Designing a minibinder for a PemK/MazF family toxin

The binder covers a surface of loops, strands and helix on a type II toxin-antitoxin system PemK/MazF family toxin from Bacillaceae. A tyrosine and a phenylalanine lie side by side there, among many positively charged side chains. Every structure and every verdict on binding below comes from computation, not from experiment.

Target sequence: MSSKHKRRGWLIKTEKILMDNDPDDTLNFAEWTWKKAHLRYKERDKYKDESVYFRGVYWTHLGYNVGREQDKHRPVVVVRTEKNSPVCAVVPLTTQRLNDDLWYHIDLDGFDNTALVEHFRVISKDRIDNQMRKRGKYAKVETEDMKKIKREIKRMYASGI

Starting binder, 83 residues: SEAEEAAVQALVDQFASILGSDGSEGGAGTIEDLAEDFLLQTEDFSEENIQIVLSRLESKLPSDVYSQFKAAYDKDAAKEAAQ

The predicted pose of the binder on its target:
Amino acid sequence: MSSKHKRRGWLIKTEKILMDNDPDDTLNFAEWTWKKAHLRYKERDKYKDESVYFRGVYWTHLGYNVGREQDKHRPVVVVRTEKNSPVCAVVPLTTQRLNDDLWYHIDLDGFDNTALVEHFRVISKDRIDNQMRKRGKYAKVETEDMKKIKREIKRMYASGI
Amino acid sequence: SEAEEAAVQALVDQFASILGSDGSEGGAGTIEDLAEDFLLQTEDFSEENIQIVLSRLESKLPSDVYSQFKAAYDKDAAKEAAQ
Repeated sequence: MSSKHKRRGWLIKTEKILMDNDPDDTLNFAEWTWKKAHLRYKERDKYKDESVYFRGVYWTHLGYNVGREQDKHRPVVVVRTEKNSPVCAVVPLTTQRLNDDLWYHIDLDGFDNTALVEHFRVISKDRIDNQMRKRGKYAKVETEDMKKIKREIKRMYASGI
Repeated sequence: SEAEEAAVQALVDQFASILGSDGSEGGAGTIEDLAEDFLLQTEDFSEENIQIVLSRLESKLPSDVYSQFKAAYDKDAAKEAAQ
């Protein structure tokens, strides 16, 4: 069986799952699937030189993922970035404050958002759309909140090393 | 070490690029914002490595740009030390 037939077979199986599930959610999944393929095969590395700044808050496509991973189009805060690197490290933000007691959920001063440190990840800069604006200015997380975020990343992922 | 040198040079490259491009309305922030970012991103650096980064930035930047950045950094570092 040719590679063409094998690839088509997987696409047919995927379509069957999507058509048997919630139409709005699966529409969004399908749109992301097209965009992901487009970024990977048509526009690879076009965003590697885009300026992505430390503490900056960016609207970002986290995509459609599995389980309870953060997904969709969401703001993220950049906690590490390097010139000429195609990737950066981010912490996703909720779309509203959680106000829970979890030590790894940081309610951000000046934002209606909570940073979800447990969802810290490296992403391609190609996932980034644009920097969020607040009151006409480019959004950056306050340095005191960034200190908390960095501390909790170390606590969650590097403690005991 | 090789890892320390890579971290030093990465920070030099980042800040030289931002400060050299004037960074005015591109979301980079003011020179004061960048000095605060530098302090935070170097919090785990040795004083020796911080001075290496600053020395390399001085050699790459216009003197007036470096002087403004350095003055802002020194102010922030002095405030942090007073805590």

Each candidate makes one or more replacements in the working design, the best binder up to that point. Residues belong to the binder unless identified as the target's.

1. What does A28->P do in the loop after helix 2? Prediction: The candidate underperforms in silico. Like alanine, proline rests against target Y53 and hydrogen-bonds through its backbone to target K140, so the contacts do not explain the drop. The rigid ring may suit this loop less well.

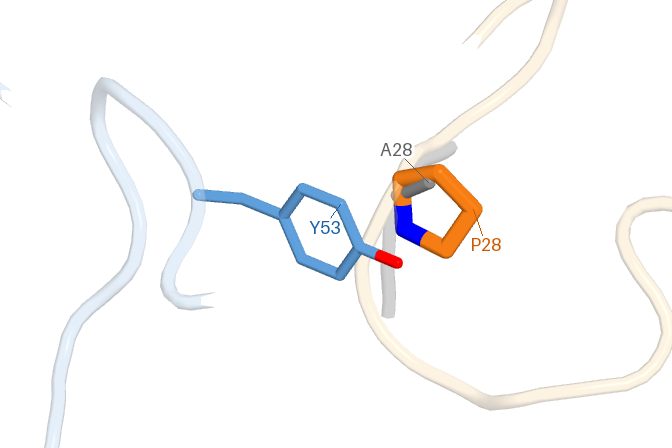
A28->P beside target Y53, with the old side chain gray, the new one orange and the target residue blue. Throughout, dashed lines are the polar contacts of just the one model drawn; the text goes by what most predictions agree on, which may be fewer bonds.

2. How does Q14->S/E25->M/G27->L/D37->F fare? Prediction: By the model, it is far less likely to bind, and it has no reliable placement on the target. Previously, Q14 in helix 1 hydrogen-bonds to the backbone of target T81, while D37 in helix 3 lies against target F54 and forms salt bridges with target R55 and K140. Phenylalanine cannot pair with those charges, a plausible cost that cannot be separated from the other replacements.

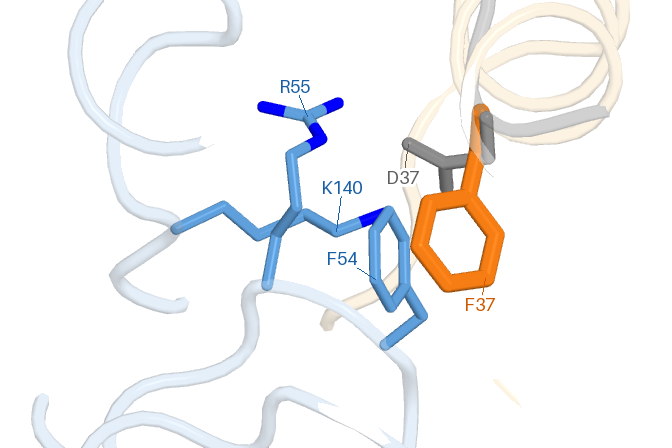
D37->F laid onto the earlier design's pose, with target F54, R55 and K140.

3. What follows from A10->V/I18->E/E25->F/E36->K? Prediction: Binding is less likely, by the model. V10 keeps the contact with target E82, and position 25 still only grazes target Y138. However, the packing of I18 on target Y53 and the hydrogen bond from E36 to target T143 fade to faint contacts, and Q14 loses its bond to target T81. Placing lysine near a positive surface may add to the cost.

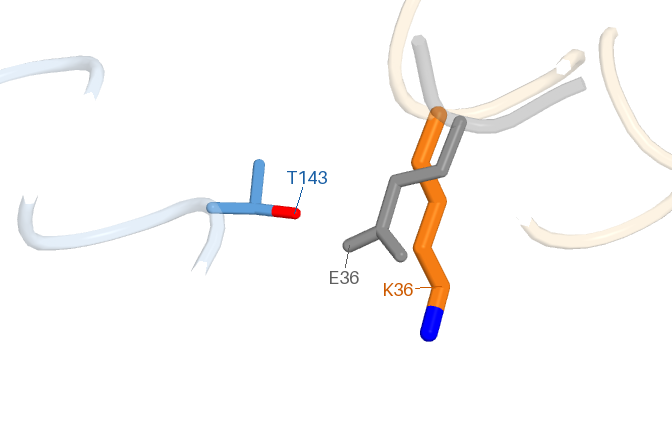
E36->K beside target T143.

4. Does E48->S in helix 4 make a difference? Prediction: The candidate performs about the same in silico and is not kept. Neither glutamate nor serine makes lasting contact with the target here.

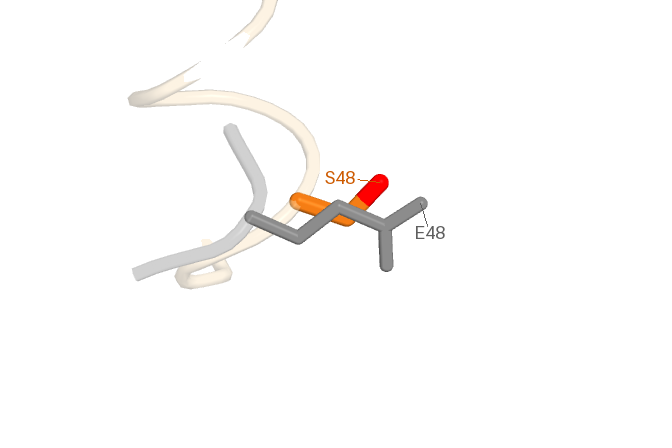
E48->S, with no target residue near enough to draw.

5. What about E43->M, in the loop after helix 3? Prediction: It underperforms the working design in silico. Glutamate forms salt bridges with target K150 and K154, whereas uncharged methionine only brushes K150. Elsewhere, D33 and E36 gain salt bridges with target R55, and L40 meets target T143, but these apparently do not make up for the lost pairing.

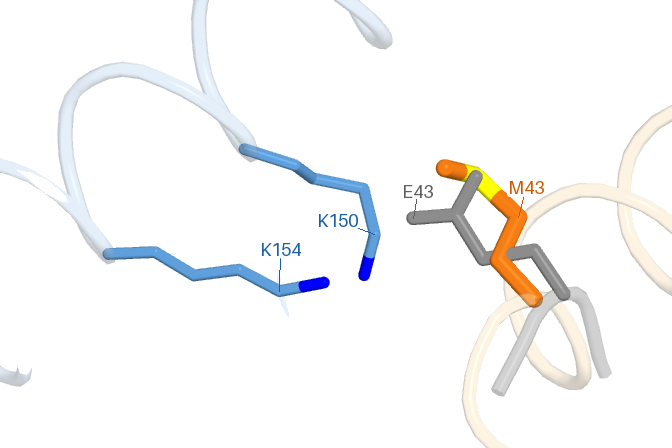
E43->M with target K150 and K154.

6. How does the design respond to A28->W in the loop after helix 2? Prediction: It becomes far less likely to bind, by the model. Alanine fits against target Y53 with its backbone bonded to target K140, but the tryptophan version finds no dependable pose. The large ring probably needs more room than this spot offers.

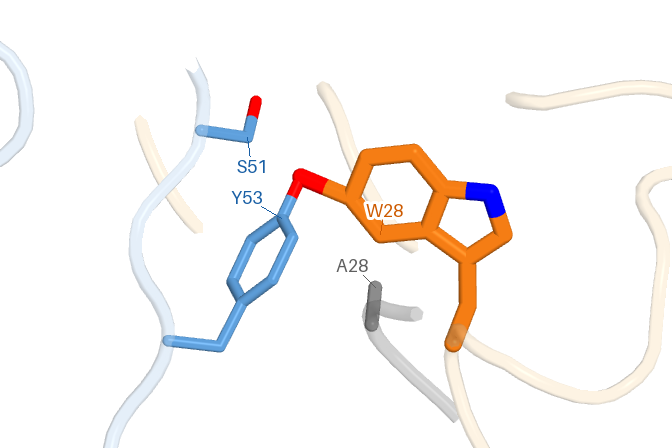
A28->W with target S51 and Y53.

7. What is the effect of E36->I in helix 3? Prediction: The candidate underperforms by a wide margin in silico, and its position on the target becomes uncertain. Glutamate hydrogen-bonds to target T143, which an isoleucine side chain cannot do. A polar, preferably acidic, residue seems better suited to this positively charged neighborhood.

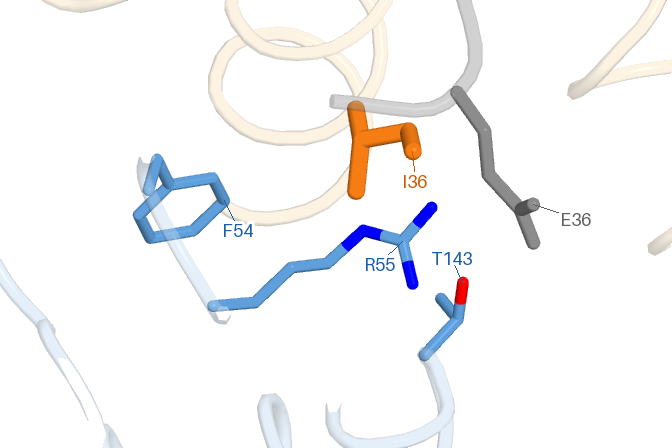
E36->I with target F54, R55 and T143.

8. Where does S1->N/I18->L/T42->S/E43->D leave the design? Prediction: Far less likely to bind, by the model. No convincing complex emerges, although each replacement is chemically mild. S1 and T42 have no stable contacts to lose, but I18 lies against target Y53 and E43 reaches target K150 and K154. Leucine's different branching or aspartate's shorter reach may be responsible, though neither is tested alone.

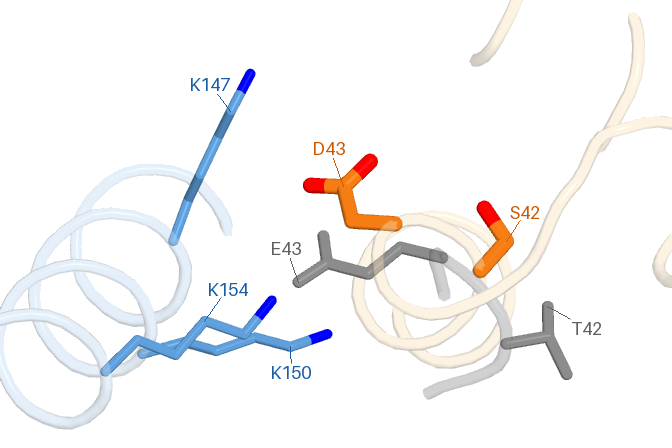
E43->D/T42->S with target K147, K150 and K154.

9. How does D13->E/I18->F/E25->F/G26->M, in helices 1 and 2, compare? Prediction: It underperforms heavily in silico and cannot be placed with confidence. In the working design, D13 skims target K83, E25 and G26 skim target Y138, and I18 sits against target Y53. Every replacement adds bulk, so crowding is one possible cause.

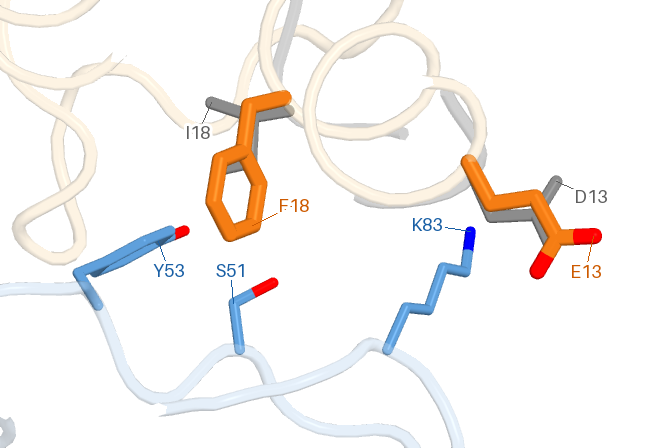
I18->F/D13->E with target S51, Y53 and K83.

10. What comes of S24->I/G26->K/L40->M/T42->S, in helices 2 and 3? Prediction: The candidate outperforms in silico and becomes the working design. L40 lies against target F54, K147 and K150, while M40 nestles against target F54, T143 and M146 and keeps the backbone hydrogen bond to target K150. Flexible methionine may fit this partly hydrophobic patch better, though the gain belongs to the whole set. K26 lightly touches target Y53 and Q131 as well as Y138, and positions 24 and 42 still lack steady contacts. D33 gains a salt bridge with target R55, while D44 and E80 lose theirs with target K154 and K147, respectively.

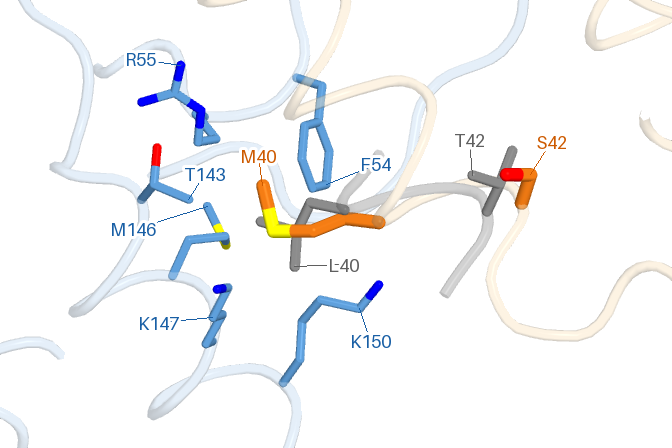
L40->M/T42->S with target F54, T143, M146, K147 and K150.

11. What does the charge reversal E58->K do in helix 4? Prediction: Binding is about as likely as before, by the model, and E58 stays. Neither side chain engages the target steadily, which may be why charge matters little here.

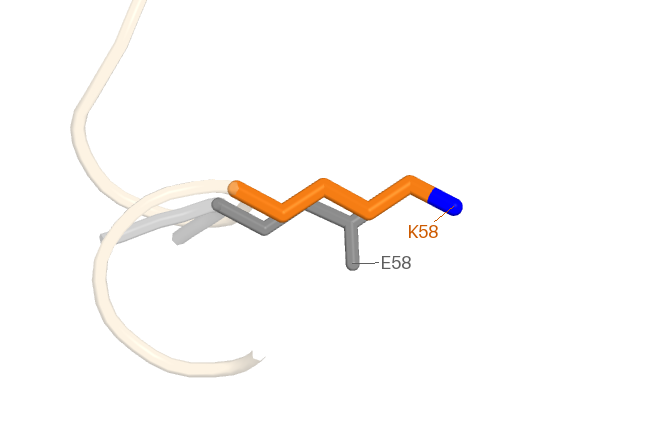
E58->K, with no target residue within drawing range.

12. How does A10->H/S17->Y/G27->Y/E36->T perform? Prediction: It underperforms in silico, despite new contacts. H10 settles against target E82, and Y17 adds target S51 and Y53 to its contact with K83. Y27, replacing a glycine that scarcely touches the surface, presses on target Y53 and K140 and hydrogen-bonds to target R55 and, through its backbone, K140. T36 stays against target T143. Meanwhile, A28 loses its packing on target Y53, and the salt bridges from D33 to target R55 and from D37 to target K140 disappear. The new contacts may displace more useful ones.

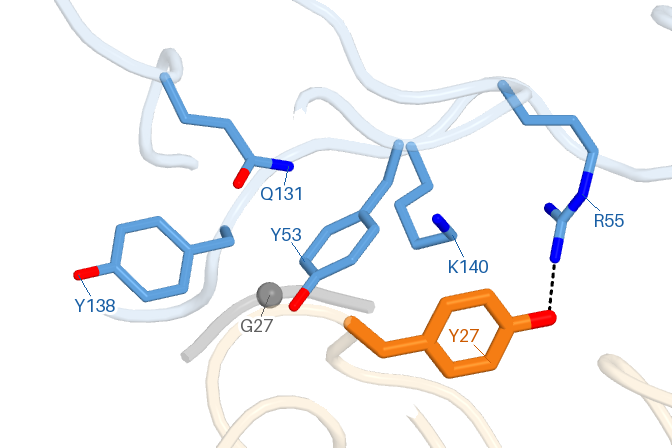
G27->Y with target Y53, R55, Q131, Y138 and K140.

13. Does S21->G, in the loop after helix 1, change anything? Prediction: The candidate is more likely to bind, by the model, and is carried forward as the working design. Neither residue holds a contact with the target, so the interface offers no direct explanation. Glycine may let the loop turn more comfortably.

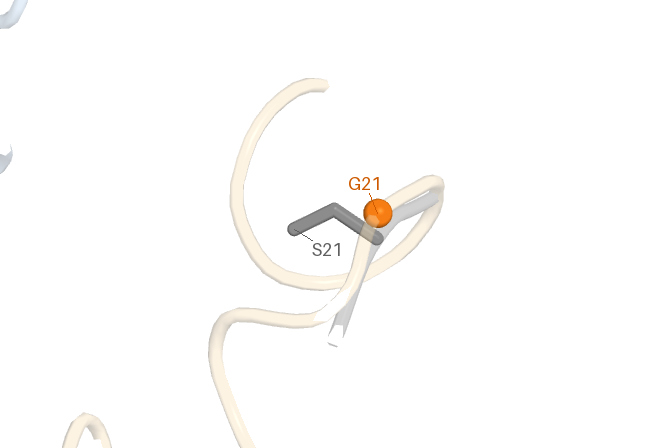
S21->G, with no target residue close enough to show.

14. What happens with Q14->R in helix 1? Prediction: In silico, it underperforms. Arginine keeps glutamine's hydrogen bond to the backbone of target T81 and adds a salt bridge with target E82, but it also brings positive charge close to target R80. That repulsion may outweigh the new pairing.

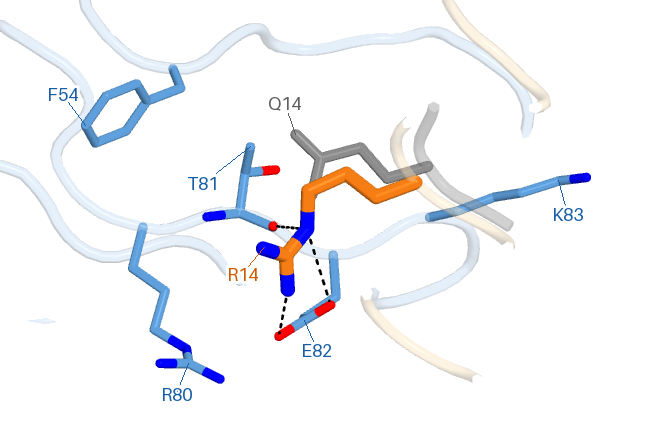
Q14->R with target R80, T81 and E82.

15. What is the result of Q14->L/A28->L/D37->L/Q41->H? Prediction: By the model, binding is far less likely, and no trustworthy pose remains. Leucine can reproduce neither the hydrogen bond from Q14 to target T81 nor the salt bridges from D37 to target R55 and K140. It also enlarges position 28 beside target Y53, while histidine replaces the glutamine lying on target F54. Any of these could contribute.

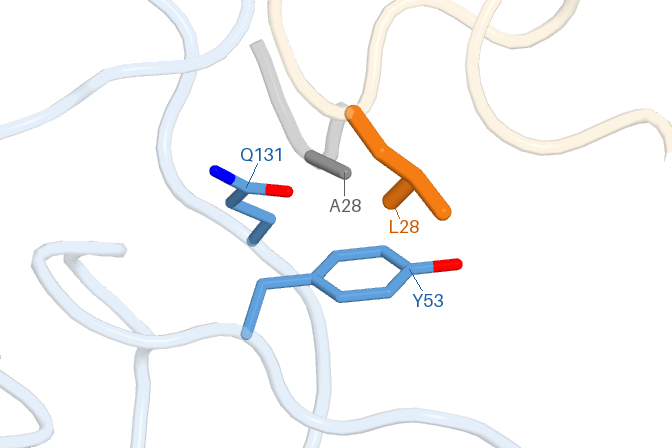
A28->L laid onto the earlier design's pose, with target Y53 and Q131.

16. How does S17->D/D33->Q/M40->A/Q41->W turn out? Prediction: It underperforms severely in silico, with no well-defined complex. Beforehand, S17 meets target K83, D33 pairs with target R55, and M40 and Q41 both lean on target F54. The replacements neutralize position 33, remove most of the side chain that reaches target T143 and M146, and put a large ring at 41. Lost pairing and poor fit are both plausible causes.

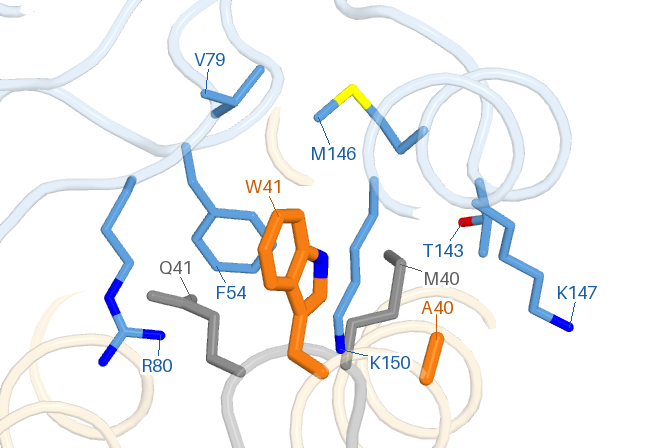
M40->A/Q41->W with target F54, V79, R80, T143 and M146.

17. What does A10->K/D13->E/K26->I/Q41->V bring? Prediction: This candidate is far less likely to bind, by the model, and its placement is unresolved. A10 and D13 only graze the target loop from E82 to N84, and K26 is similarly peripheral, whereas Q41 rests on target F54. Valine is shorter and less comfortable in a helix, making it a suspect, though an unproven one.

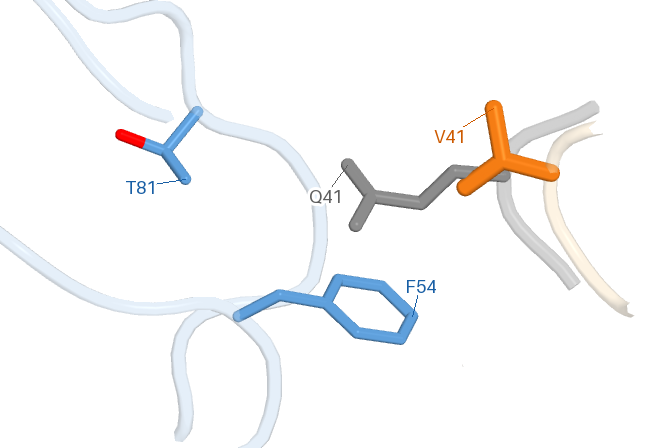
Q41->V laid onto the earlier design's pose, with target F54 and T81.

18. How does I52->K in helix 4 affect the design? Prediction: It comes out roughly level in silico and is not adopted. The side chain changes from hydrophobic to charged, but neither version has a persistent contact with the target.

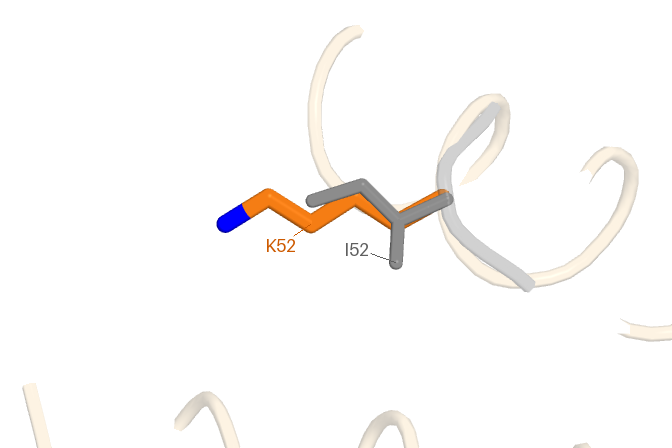
I52->K, with no target residue near enough to appear.

The best design overall is candidate 13, which carries S21->G/S24->I/G26->K/L40->M/T42->S. It far outperforms the starting binder in silico, and its interface is predicted with confidence.

Final sequence: SEAEEAAVQALVDQFASILGGDGIEKGAGTIEDLAEDFLMQSEDFSEENIQIVLSRLESKLPSDVYSQFKAAYDKDAAKEAAQ

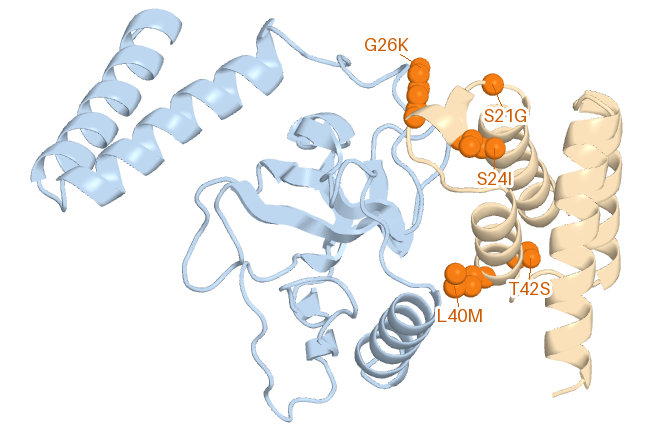
The whole final complex, with the target pale blue, the binder pale orange and side chains that differ from the start as orange spheres.

The predictions favor a binder that covers the target's aromatic pair and meets the surrounding positive charge with acids. On helix 3, D37, M40 and Q41 gather on target F54, with the long, flexible methionine also reaching target T143 and M146. D33 pairs with target R55, D37 with target R55 and K140, and the loop residue E43 with target K154. Glutamate is also the preferred residue tried at 36, beside target T143.

At target Y53, the favored arrangement is hydrophobic I18 together with small A28, whose backbone bonds to target K140. Neutral, polar Q14 bonds to the backbone of target T81, and small S17 lies against target K83. Away from these contacts, glycine is favored at 21, while the helix 4 positions tried make little difference.

The predictions argue against proline or bulk at 28, hydrophobic replacements for the acids at 36 and 43, and positive charge at 14 near target R80. Changing I18, D37 or Q41 also looks risky, although that evidence comes only from combined replacements. Extra contacts are not favored for their own sake, particularly when existing salt bridges are lost along the way.